Q: The target is the Like-Sm ribonucleoprotein core from Desulfurobacteriaceae, with this sequence: MKRYKTLEDAQIELIELLEEEGEFRGSIEELAERLSVKPENIKPLLQLMKSAGDIVYEEIEDELIIRPATFIPLLPPTPTEEQKEEIEKKLSEGYRLIASSYMGGVQSRELRQAMGKRIIVFFRNGSRLEGRLKGFDRFTLKMRNYRGNILVYKHAISTIVYKT

The starting minibinder is: MREEEILVVVNFPDGRLRTFRVRMIIDEDAGRVKVEAVVDGERYEIDLKAKAGQRMEDLEREALDRLAEKIRERQ

Predicted complex (target, then binder):
Amino acid sequence: MKRYKTLEDAQIELIELLEEEGEFRGSIEELAERLSVKPENIKPLLQLMKSAGDIVYEEIEDELIIRPATFIPLLPPTPTEEQKEEIEKKLSEGYRLIASSYMGGVQSRELRQAMGKRIIVFFRNGSRLEGRLKGFDRFTLKMRNYRGNILVYKHAISTIVYKT
Amino acid sequence: MREEEILVVVNFPDGRLRTFRVRMIIDEDAGRVKVEAVVDGERYEIDLKAKAGQRMEDLEREALDRLAEKIRERQ
């Protein structure tokens, strides 16, 4: 009778909820209704997402308070108009975009294809950084250029392109 | 014991992007990592001990994450 979402879809929906509302406050039952999952799956879902670094949460007197983790981008920011022009120029030169969504493993798969290659990172503030991609995880990139090793938190990033 | 320097790029909640230089002091024998930065004249540091079975690479990353969070909270 009632259709339940997969845990993967529920994770995505919670991230989108946090992006739109900034936080969730409410009971386990309220969250289960919002995400279309069984109430008994809420705490396992939250623990999984917390251990993965997607969220932080606490439970005080049967109220859940859930917020996005400080350093994970909830949704990729939109590039500035000036950046869009530069990005399109790079695409015409044969660069490829990295998927902006980190959910579902798509971004990670594309970052693996970019490993060791020259990348350009466009930041939310309009600046950019060029270097070779040396590593990554869910929250960060490791790059190297003439300034040395650089750890970049993905929450600062608007767009990544790499040279094939 | 070794020392490394790394640049860290962090976006603050108000939209400011900051790049700061972090000095990492890594003592593999003691299982400790200390990370330090000076941002706008204010000194920040995090000093951590590895838990049983924790890889040093994971400890280094935890120290950097905590330092960046501390800086974001104060700036």

How does it sit?

A: Its first strand pairs with the target strand running from N149 to Y153. Its second strand reaches target F123, while its helix lies across target D137, L151, Y153 and F71. All structures and effects on binding here are computed predictions, not measurements.

Q: What does the binder edit D65Y do?

A: D65, on the helix, hydrogen-bonds to target Y153. The design is predicted to bind more weakly. It has no reliable pose, so losing that bond is only a possible cause.

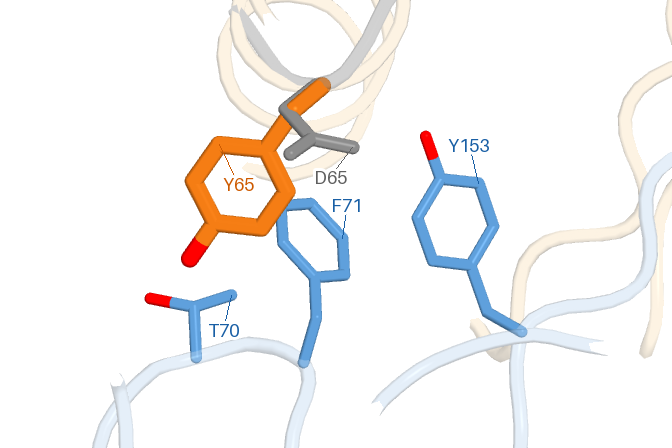
D65Y is overlaid on the earlier pose near target Y153, with the old side chain gray, the new one orange and target residues blue. Here and below, any dashes link polar atoms that lie close in one sampled model; the description keeps to bonds found in a majority of the models.

Q: And R61K?

A: R61, also on the helix, forms a salt bridge with target D137 and both touches and hydrogen-bonds to target T140. Predicted binding is tighter, making this the working design. Lysine drops the hydrogen bond but keeps the bridge and packing, so its slimmer tip may fit more easily.

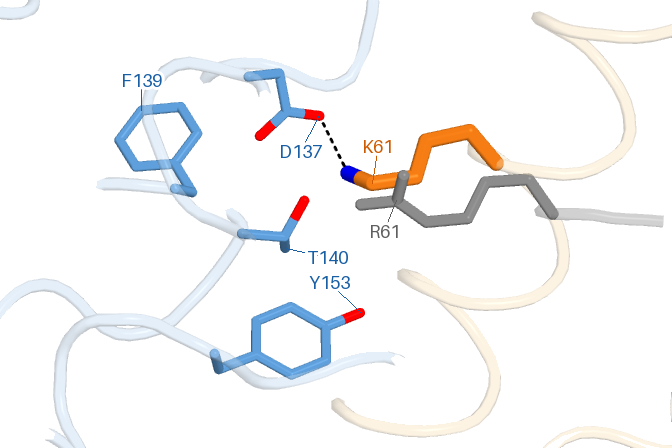
R61K is shown with target D137 and T140.

Q: What about N11K?

A: N11, on the first strand, rests against target H155 and A156, with a backbone hydrogen bond to H155. The design is predicted to bind more weakly. Lysine gains a salt bridge to target E19 but leaves A156, perhaps a poor trade.

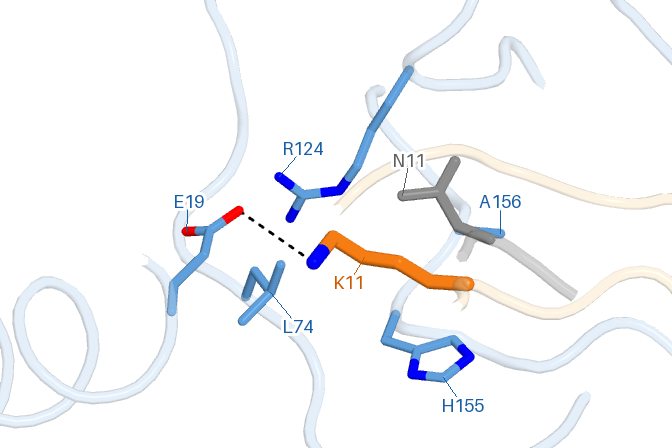
N11K appears beside target E19, H155 and A156.

Q: How does I6Y fare?

A: I6, on the same strand, touches target N149 and I150. Weaker binding is predicted. Tyrosine keeps both and adds a hydrogen bond to target K142, so the contacts don't explain the result.

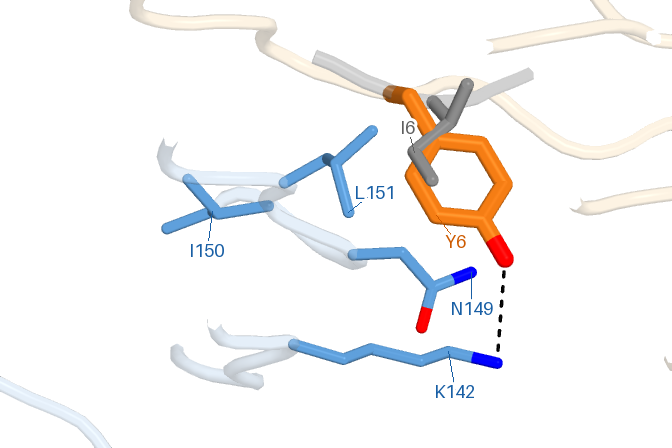
I6Y is drawn with target K142, N149 and I150.

Q: What happens with E69W?

A: E69, on the helix, only grazes target T70. The design is expected to bind more weakly. Tryptophan reaches target F71, but binder L17 loses target A156, hinting that the bulky ring shifts the fit.

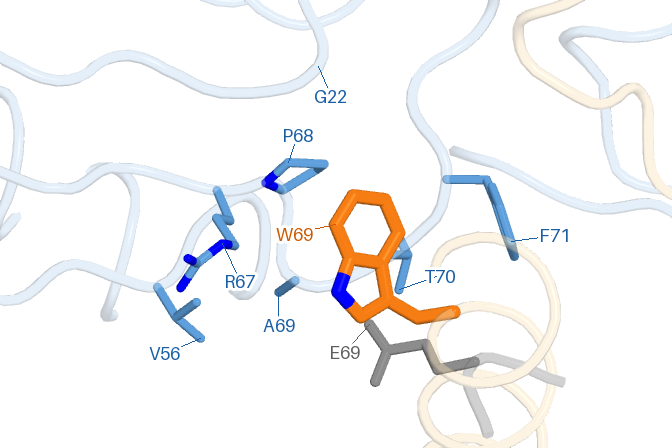
E69W is shown near target T70 and F71.

Q: And N11T?

A: N11 contacts target H155 and A156. Predicted binding is about the same, so the working design keeps asparagine. Binder L17 slips off A156, but threonine retains both contacts and the backbone bond, which probably makes it an even swap.

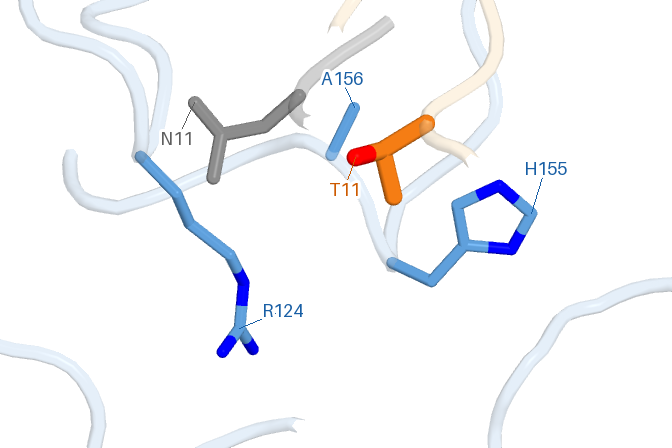
N11T appears with target H155 and A156.

Q: What does L64F do?

A: L64, on the helix, nestles against target L151. The design is predicted to bind far more weakly. No dependable pose emerges; a rigid ring may be too large for the space leucine fills.

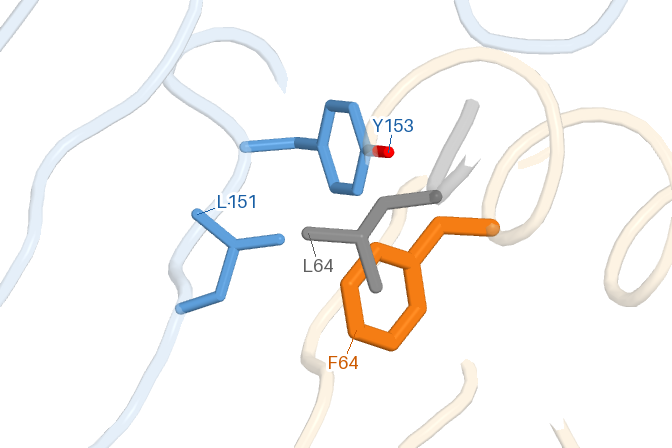
L64F is drawn beside target L151 and Y153.

Q: What about D65Y with K61 in place?

A: D65 still hydrogen-bonds to target Y153. Here predicted binding is far weaker. The pose is again uncertain, and tyrosine may be unable to replace the compact aspartate as a bonding partner.

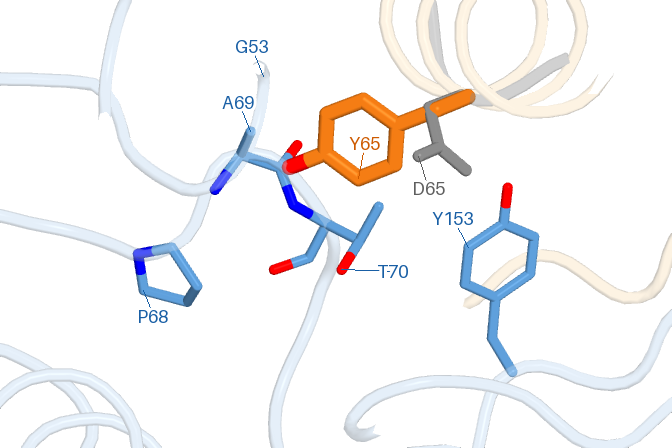
D65Y is overlaid on the earlier pose near target T70 and Y153.

Q: And D65T?

A: This replaces the same partner of target Y153. The design is predicted to bind far more weakly, with no trustworthy pose. Threonine is small, so the position seems to need aspartate's carboxylate as well as its modest size.

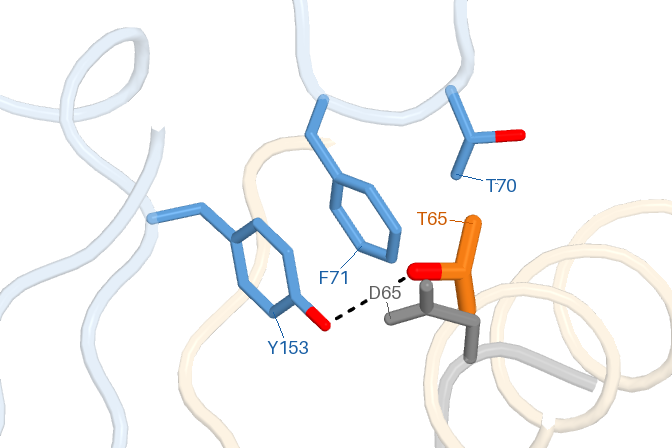
D65T is shown with target F71 and Y153.

Q: How does N11M fare?

A: N11 lies against target H155 and A156. The design is predicted to bind far more tightly, and M11 joins K61 in the working design. Methionine keeps the backbone bond and A156 and reaches target R124, although binder L17 loses A156. A long nonpolar chain plausibly suits the hydrocarbon part of R124, whereas threonine is short and lysine shares arginine's charge.

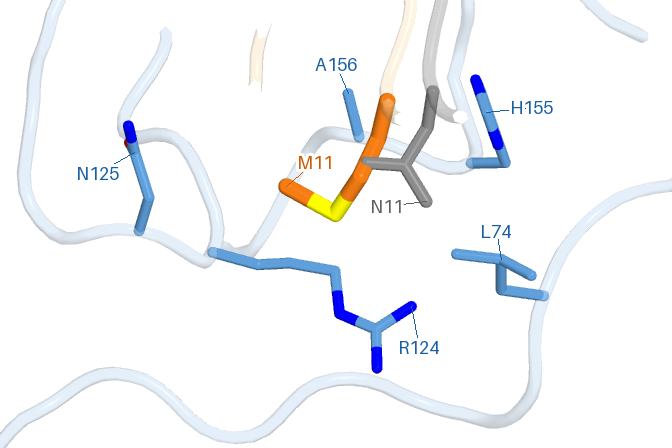
N11M appears among target R124, H155 and A156.

Q: What happens with T19P?

A: T19, on the second strand, just brushes target R147. Binding is predicted to weaken. Proline makes no lasting target contact, and binder R72 moves from target H155 to T70. Lacking a backbone NH, proline may disturb the binder's own sheet.

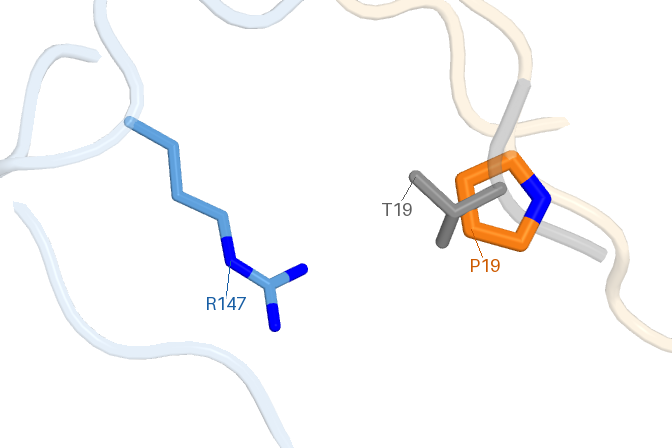
T19P is drawn near target R147.

Q: And L7P?

A: L7, on the first strand, touches target R147 and I150 and pairs its backbone with target N149 and L151. The design is predicted to bind far more weakly. It cannot be placed reliably, probably because proline breaks the hydrogen bonding between the strands.

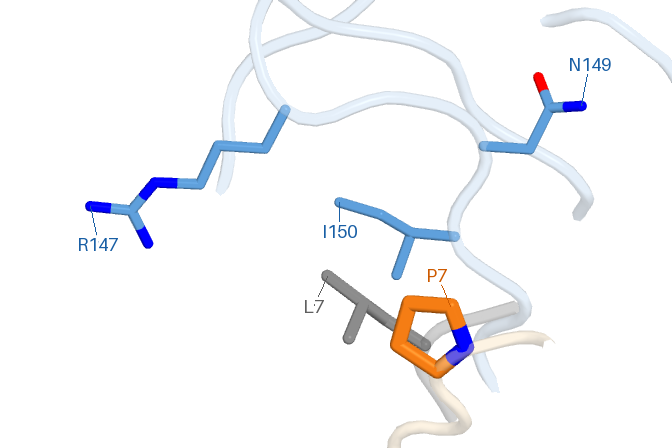
L7P is shown with target R147, N149 and I150.

Q: What does M11Q do?

A: M11 contacts target R124 and A156, with its backbone bonded to target H155. The prediction is weaker binding. Glutamine keeps A156 and the bond but loses R124. Its length is similar, suggesting that methionine's nonpolar character matters.

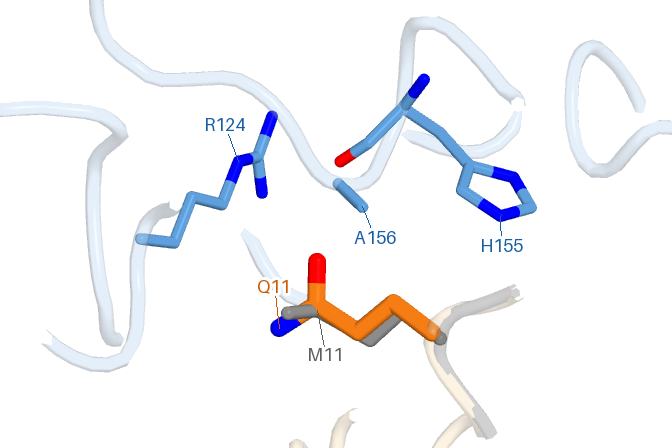
M11Q is shown near target R124, H155 and A156, with the old binder overlaid on the new pose.

Q: What about R72V?

A: R72, on the helix, leans on target H155. This design is predicted to bind more tightly, so the working design takes on V72. Valine settles against target F71, whose aromatic ring likely suits a compact hydrophobic neighbor.

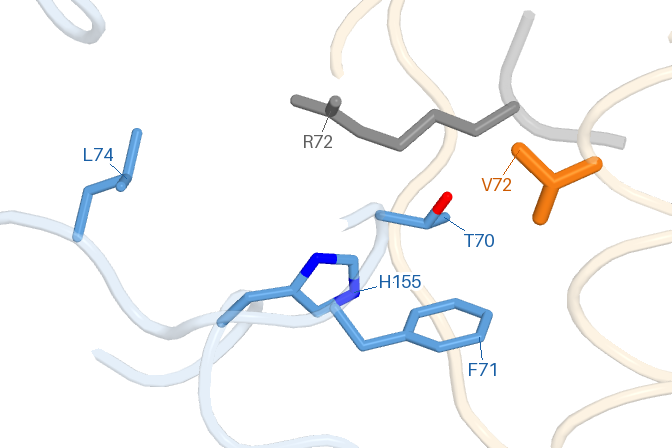
R72V appears with target F71 and H155.

Q: And A68V?

A: A68, a helical turn earlier, sits against target F71 and Y153. Predicted binding is far weaker. Valine keeps both contacts, but binder K61 and L64 lose target L151, as though the extra bulk props the helix away.

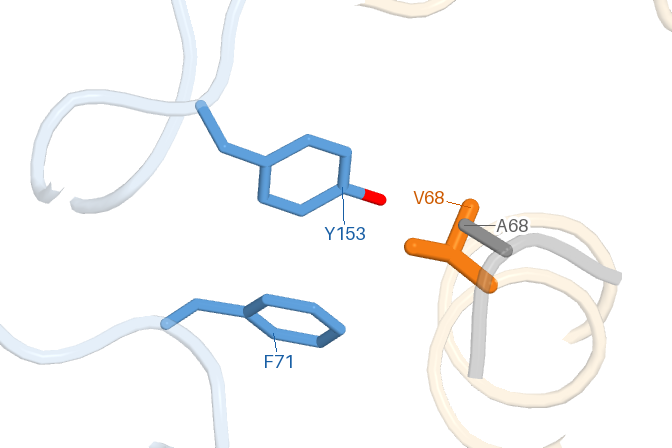
A68V is drawn beside target F71 and Y153.

Q: How does L17R fare?

A: L17, on the second strand, touches target F123 and N125. The design is expected to bind far more weakly. Arginine keeps F123 and trades N125 for a hydrogen bond to target S127, while binder K61 loses target L151. A charged group probably covers the patch around F123 less well than leucine.

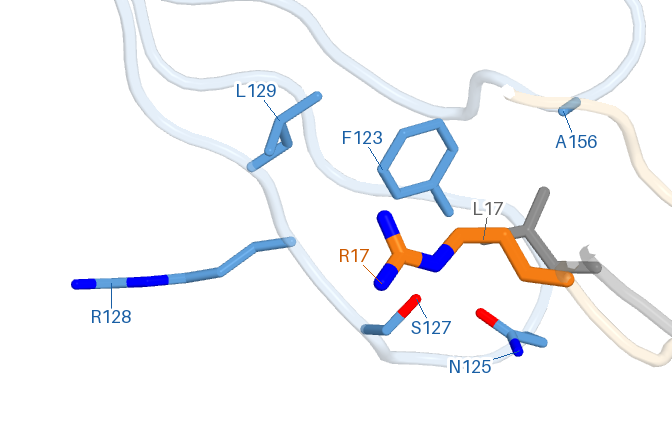
L17R is shown with target F123, N125 and S127.

Q: What happens with K61A?

A: K61 forms a salt bridge with target D137 and lies along target T140 and L151. The design is predicted to bind far more weakly. Alanine holds no stable contact, and binder I6 loses target I150. Both charge and reach may matter, since this edit removes them together.

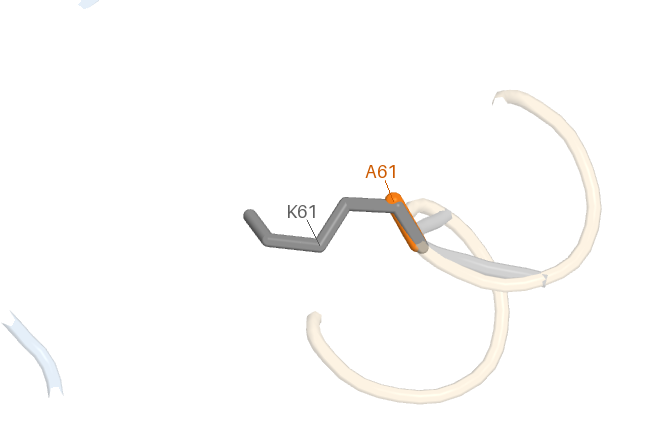
K61A is shown with the old binder overlaid on the new pose and no target residue close enough to draw.

Q: Which design is best overall?

A: The one carrying R61K, N11M and R72V, which has a confidently modelled interface and is predicted to bind far more tightly than the start: MREEEILVVVMFPDGRLRTFRVRMIIDEDAGRVKVEAVVDGERYEIDLKAKAGQRMEDLEKEALDRLAEKIVERQ

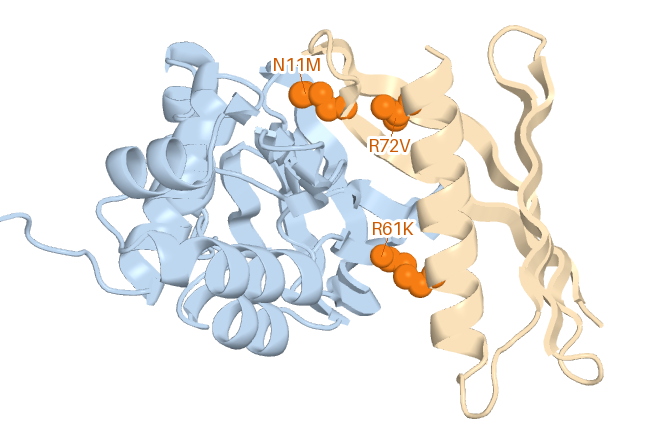
The whole complex shows the target in pale blue and the binder in pale orange, with the side chains changed by R61K, N11M and R72V as orange spheres.

Q: What does this target want from a binder?

A: The predictions favor a hydrophobic strand at binder positions 6 to 10, its backbone paired with target N149, L151 and Y153. Nearby, they favor a long nonpolar methionine at binder position 11, reaching target R124, and leucine at 17 against target F123.

On the binder's helix, they favor lysine at 61 for target D137, leucine at 64 for target L151 and aspartate at 65 for target Y153. A small alanine at 68 and a compact valine at 72 suit target F71.

They disfavor proline in the binder's strands, extra bulk at 64 or 68, large aromatics at 6, 65 or 69, positive charge at 11 or 17, and removing the charged groups at 61 or 65. In these designs, a new hydrogen bond or salt bridge does not by itself bring tighter predicted binding.